Shaping a minibinder for Ferredoxin-4

How can a helical binder grip a surface made largely of loops, where glycines leave backbone exposed and acidic side chains lie among small polar and nonpolar ones? That is the problem posed by this site on Ferredoxin-4 from Rhodobacter capsulatus.

Target sequence: MDKATLTFTDVSITVNVPTGTRIIEMSEKVGSGITYGCREGECGTCMTHILEGSENLSEPTALEMRVLEENLGGKDDRLACQCRVLGGAVKVRPA

Starting binder, 75 residues: SNNVRRKIIITIILIIITQILIRRTRAMIRETNRIIRQRPSKKSKRRLELLKKIVHKLFKIKRKLIKRLKRLLKQ

This is the structural model for those sequences.
């Protein structure tokens, strides 16, 4: 099983995760301020800024893109409850 | 008009204030998580759940304010 690294800069913690891991799953384990409200990707509470490694993330769905736009998200923002780490290295912080 | 411009400015200020409150609440979540990792308790876990609900409510308020801002900018 391939592994990736995921860094939460708000708590300065880096973890190794299986590929396909959602950012929100590790955010809870490391105690990051990235949290969720609905887990369905509709509310934007889990909006997360991708500092590095956006090319290593799952593609956003049309729903995710709409929710990001509705919450003034930029091109480097994702929803942690929908976004999966696929490989390489990724660095994030709360948006 | 001056009335629409004033509403735009007020809405932007409210969005900024809401984001500041979100950042402060997130800092409290991080500290509460640190406490839980060192010494878990029912009290600290209840505090974490409350703080998560507060962030969720603040995002709902921010979203409503953003919708208002977008409507005002179309006028």
């Amino acid at each position: 099983m391939d592994k990736a690294t995921l860094t939460f800069t708000d708590v300065s913690i880096t973890v190794n995760v299986p590929t396909g891991t959602r950012i929100i799953e590790m955010s809870e384990k490391v105690g990051s301020g990235i949290t969720y409200g609905c887990r369905e990707g509709e509310c934007g509470t889990c909006m997360t800024h991708i500092l590095e490694g956006s090319e290593n993330l799952s593609e956003p769905t049309a729903l995710e893109m709409r929710v990001l736009e509705e919450n003034l998200g930029g091109k480097d923002d994702r929803l942690a409850c929908q976004c999966r780490v696929l490989g390489g290295a990724v660095k994030v912080r709360p948006a | 008009s001056n009335n629409v411009r004033r509403k735009i400015i007020i809405t932007i200020i409210l969005i900024i204030i809401t984001q500041i409150l979100i950042r402060r609440t997130r800092a409290m979540i991080r500290e509460t998580n640190r406490i839980i990792r060192q010494r878990p308790s029912k009290k600290s876990k209840r505090r974490l759940e409350l703080l998560k609900k507060i962030v969720h409510k603040l995002f709902k308020i921010k979203r409503k304010l953003i919708k208002r801002l977008k409507r005002l900018l179309k006028q």

Every structure and every effect on binding here is a computer's prediction, not a measurement.

At the start, the binder's first helix sets R26 against target G33, P94 and A95, and pairs R30 with target D10. Its second helix places H56 and F59 around target T45, rests I66 on target N71 and L72, and pairs R63 and K70 with target E70 and E69. Each step makes swaps in the reference, the best binder so far.

1. What follows from I20R + R68L, one swap in each helix? Result: Predicted binding is about the same. Neither position holds a steady contact before or after, which may explain the indifference. Binder Q19 gains a hydrogen bond to the backbone of target A95, while binder I29 leaves target T35. The starting design remains the reference.

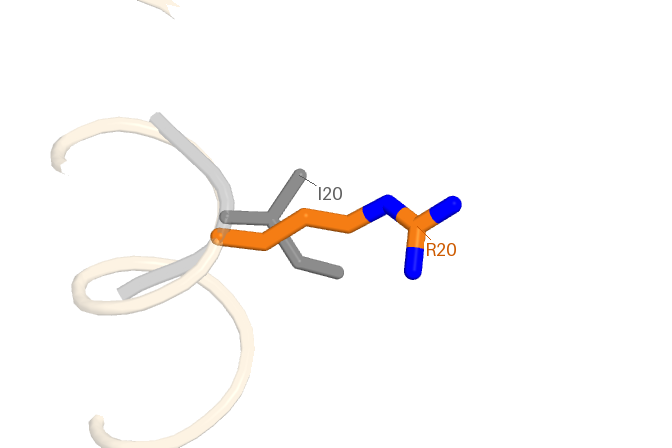
I20R is shown with the old side chain gray and the new orange; target residues, blue in other close-ups, are too distant to draw. The close-ups each come from a single predicted structure, whose polar contacts are dashed; a bond that most other predictions lack is treated as absent in the text.

2. How does V55H + I66D in the second helix fare? Result: The design is predicted to bind far worse and is dropped. Binder V55 only grazes target T35 and T45, whereas binder I66 lies against target N71 and L72. The variant cannot be placed reliably, so its contacts are unknown. Aspartate plausibly suits neither the leucine nor the nearby glutamates, but either swap could be responsible.

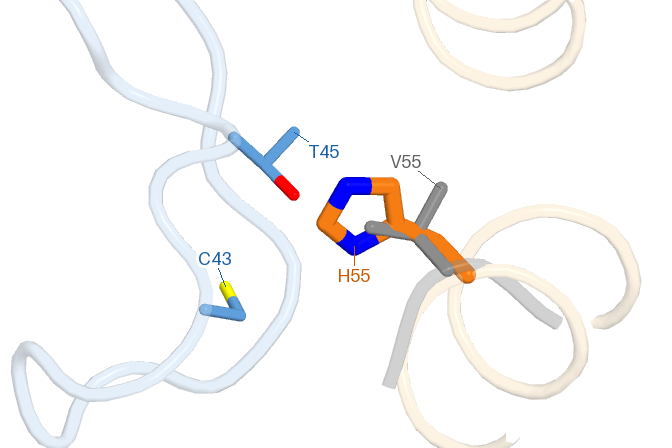
V55H appears near target C43 and T45, with the old binder laid onto the new pose.

3. What about H56L + F59Q, in the same helix? Result: Worse binding is predicted, and the reference stands. Leucine touches target G37 and T45 but lacks histidine's hydrogen bond to T45 and its contact with target C43. Glutamine keeps phenylalanine's contact with target T45, loses G44 and hydrogen-bonds to N71. Contacts also shift elsewhere, and the two swaps cannot be separated.

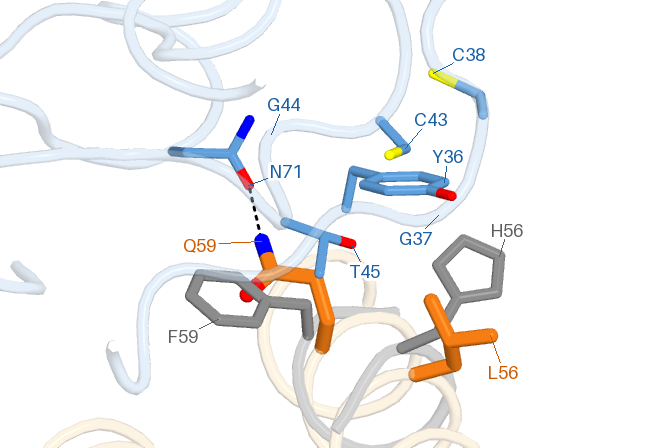
H56L + F59Q is shown with target Y36, G37, C38, C43, G44, T45 and N71.

4. What does R26Q + K62R do? Result: This pair is predicted to bind better and becomes the reference. In the first helix, glutamine stays against target G33 and P94 but gives up arginine's hydrogen bond to the backbone of target A95. In the second, arginine reaches the backbone of target N71, where lysine has no steady partner. That new hydrogen bond may help, though neither swap is tested alone.

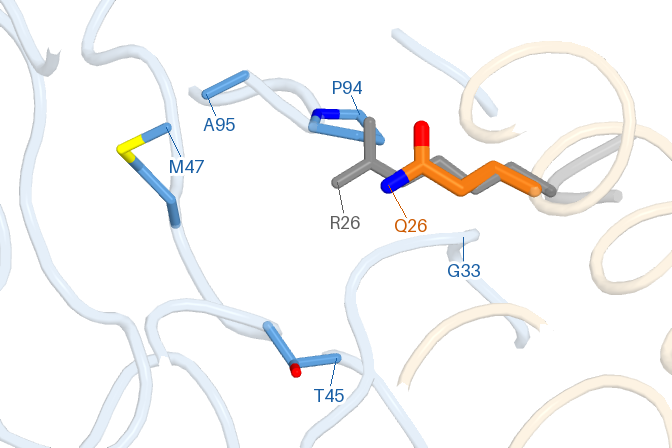
R26Q is shown beside target G33, T45, M47, P94 and A95.

5. How does H56Y alone compare? Result: Predicted binding is slightly better, and tyrosine is carried forward. In the reference, histidine hydrogen-bonds to the backbone of target G37 and touches G37, C38 and C43. Tyrosine simply lies against target G37 and C43. A broad ring may suit this loop, but the contacts do not explain the small gain.

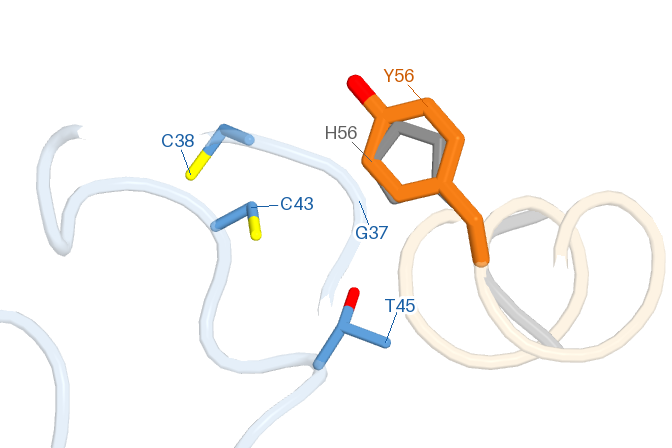
H56Y is shown with target G37, C38, C43 and T45.

6. What happens with R30V + F59V, a valine in each helix? Result: The design is predicted to bind better and takes over as the reference. Binder position 30 loses its salt bridge to target D10, keeps target V11 and adds S32. At binder position 59, valine retains target T45 but releases G44. Compact side chains may fit these surfaces more easily, though this step cannot divide the credit.

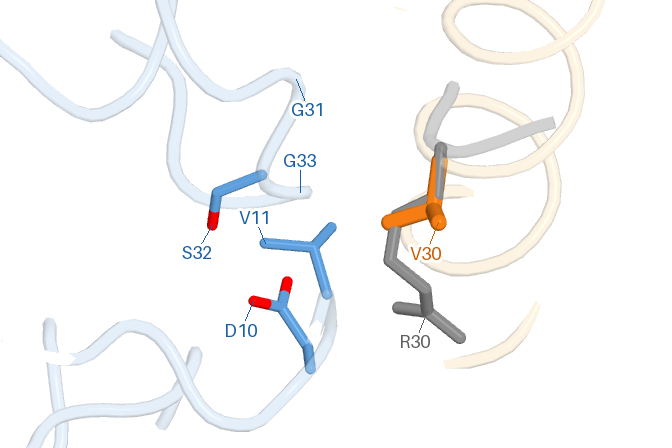
R30V is shown among target D10, V11, G31, S32 and G33.

7. What comes of the charge reversal R68E? Result: Predicted binding is essentially unchanged, so the swap is not kept. Neither side chain at this second-helix position steadily meets the target, which probably makes its charge unimportant.

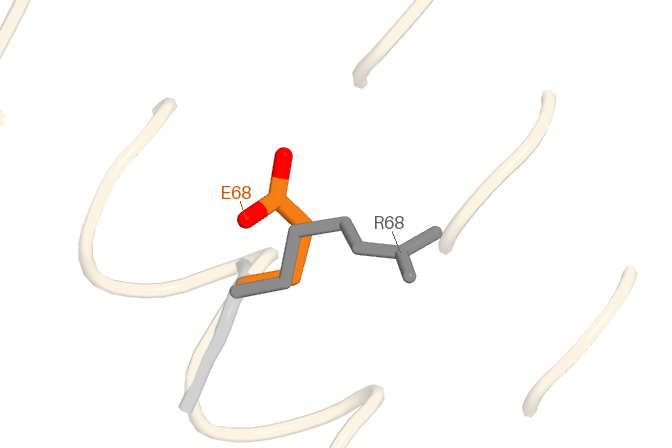
R68E is shown with no target residue near enough to draw.

8. Where does Y56H + K57I leave the design? Result: It is predicted to bind about as well as the reference, which stays. Histidine keeps tyrosine's contacts with target G37 and C43 and adds a hydrogen bond to target T45. Binder position 57 has no lasting contact either way, and binder R63 loses its salt bridge to target E70.

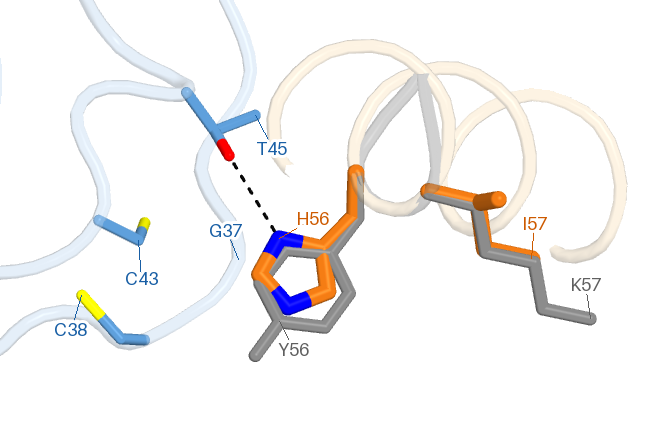
Y56H + K57I is shown with target G37, C38, C43 and T45.

9. And K43R + Y56H? Result: Predicted binding holds level, and neither swap is adopted. Binder position 43, in the second helix, stays positive and without a steady partner. Histidine again covers target G37 and C43 as tyrosine does, and its hydrogen bond to target T45 brings no evident advantage.

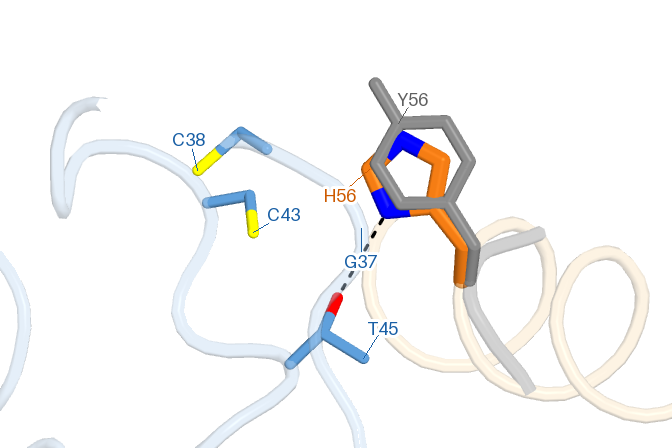
Y56H appears beside target G37, C38, C43 and T45.

10. What is the effect of R62Y in the second helix? Result: Far worse binding is predicted, so arginine stays. Arginine only brushes target G44, M47 and N71 in this reference, while tyrosine rests on target N71 and hydrogen-bonds to its backbone. Binder Q19 loses its bond to target A95, but the contacts do not account for so large a drop. Lost positive charge near an acidic surface, or the ring's rigid bulk, may matter.

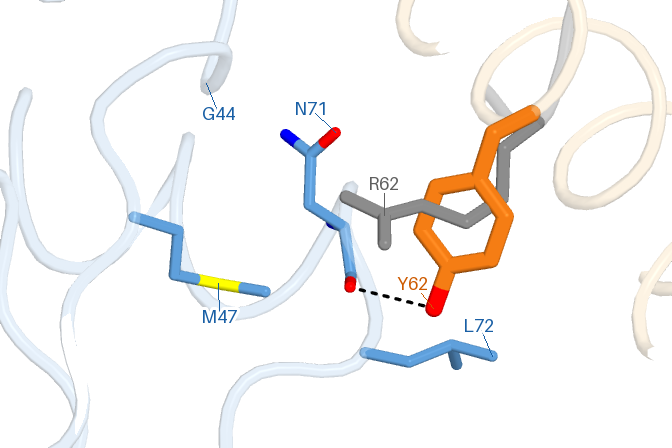
R62Y is shown with target G44, M47, N71 and L72.

11. How does V30R + Y56H, restoring two starting residues, fare? Result: It is predicted to bind worse and is set aside. Arginine keeps valine's contacts with target V11 and S32, adds G33 and regains the salt bridge to target D10. Histidine adds its bond to target T45. Since Y56H changes little in steps 8 and 9, suspicion falls on arginine.

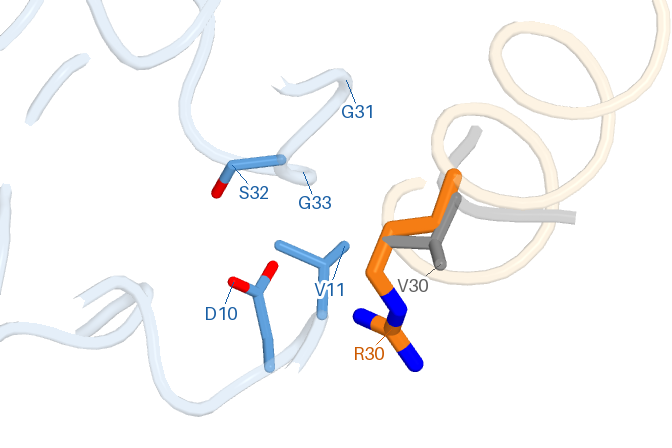
V30R is shown among target D10, V11, G31, S32 and G33.

12. What does V30R do by itself? Result: The prediction is worse binding, and valine is retained. Arginine still touches target V11 and S32 and pairs with D10, while binder I66 loses contact with target E70. This isolates a preference for valine. Perhaps the salt bridge does not repay the cost of immobilizing a long side chain and stripping water from its charge.

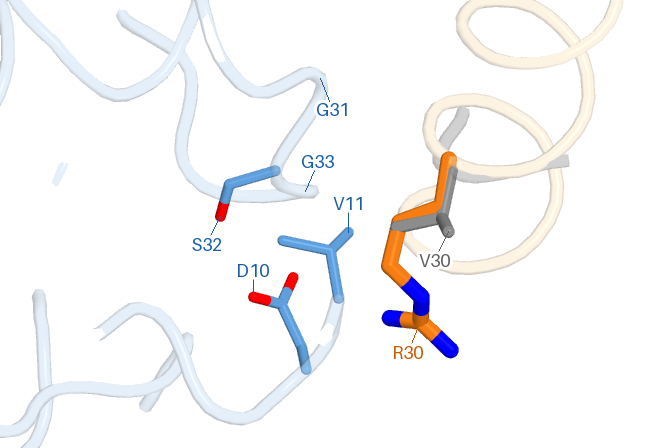
The single swap V30R appears with target D10, V11, G31, S32 and G33.

13. What follows from R23E + Y56H? Result: This design is predicted to bind worse, leaving the reference in place. Histidine makes its usual contacts, and binder position 23, in the first helix, has no steady partner before or after. Elsewhere, binder I29 and K52 leave target T35, and binder Q19 loses target A95. Glutamate may be repelled at a distance by the target's acidic groups, though R23E is not tested alone.

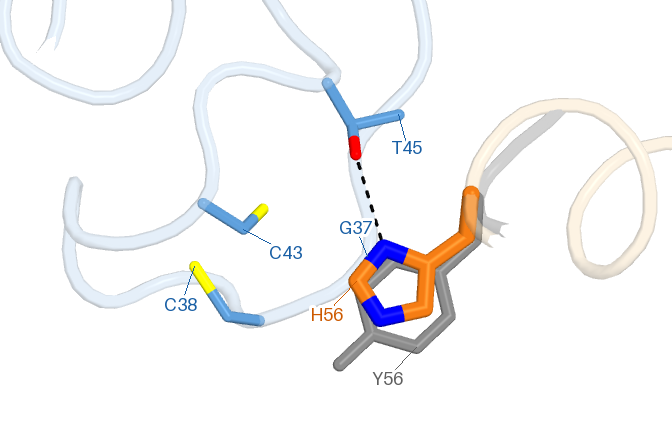
Y56H is shown near target G37, C38, C43 and T45.

14. What about V30L + Y56Q? Result: Binding is predicted to worsen, and both swaps are discarded. The binder sits differently, with leucine meeting target T45 instead of V11 and S32. Glutamine trades tyrosine's contact with target C43 for C38 and hydrogen-bonds to the backbone of target G37. Either the larger aliphatic group or the lost ring could drive the shift.

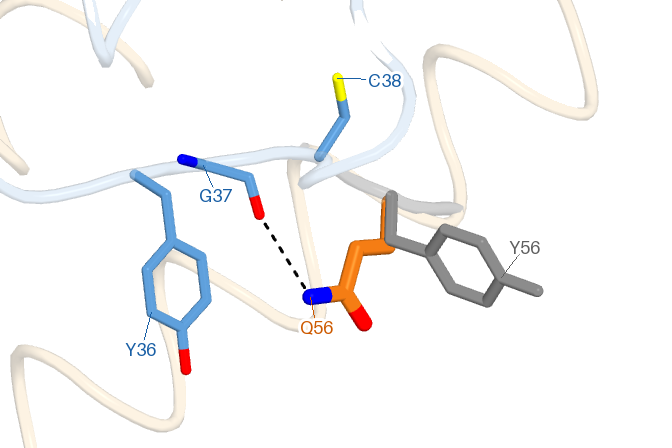
Y56Q appears with target Y36, G37 and C38, the old binder laid onto the new pose.

15. How does Y56H compare on its own? Result: Predicted binding is about equal, and tyrosine remains. Histidine preserves the contacts with target G37 and C43 and bonds to T45. Meanwhile, binder K70 loses its salt bridge to target E69, and binder R63 nears the like charge of target R66. Tyrosine's slight edge in step 5 does not show in this background.

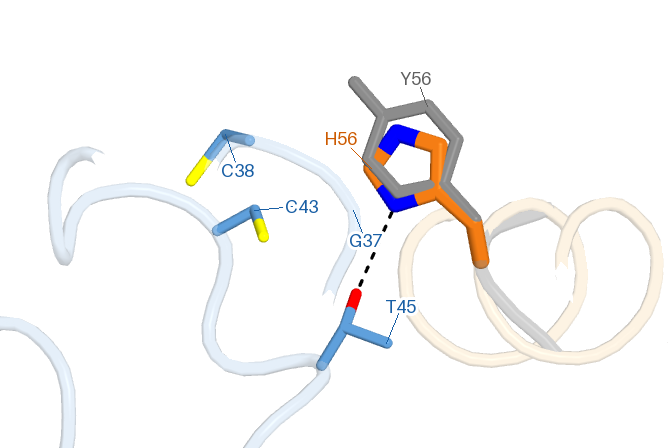
Y56H alone is shown with target G37, C38, C43 and T45.

The best design is the reference from step 6, carrying R26Q + R30V + H56Y + F59V + K62R. It is predicted to bind far better than the start, with a confidently modelled interface.

Final sequence: SNNVRRKIIITIILIIITQILIRRTQAMIVETNRIIRQRPSKKSKRRLELLKKIVYKLVKIRRKLIKRLKRLLKQ

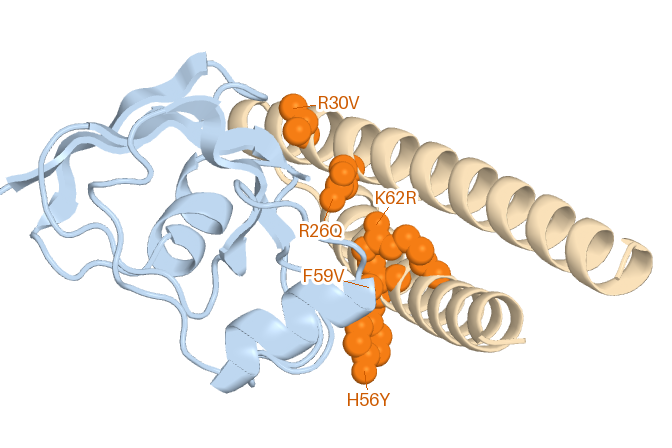
The final complex shows the target pale blue, the binder pale orange and the side chains that differ from the start as orange spheres.

What does this target want from a binder? On the first helix, the predictions favor compact valine over arginine at position 30, against target V11 and S32. Binder Q26 covers target G33 and P94, binder I29 meets target T35, and binder Q19 bonds to the backbone of target A95.

On the second helix, they favor a ring at position 56, tyrosine or histidine, over target G37 and C43. Nonpolar binder V59 sits on target T45, and binder I66 on target E70, N71 and L72. Positive binder K52, R63 and K70 pair with target E28, E70 and E69. Support for binder Q26, V59 and R62 over their starting residues comes only from paired swaps.

The predictions argue strongly against R62Y and V55H + I66D, and also against H56L + F59Q, V30L + Y56Q and probably R23E. An added hydrogen bond or salt bridge is not, by itself, a reason to expect better binding here.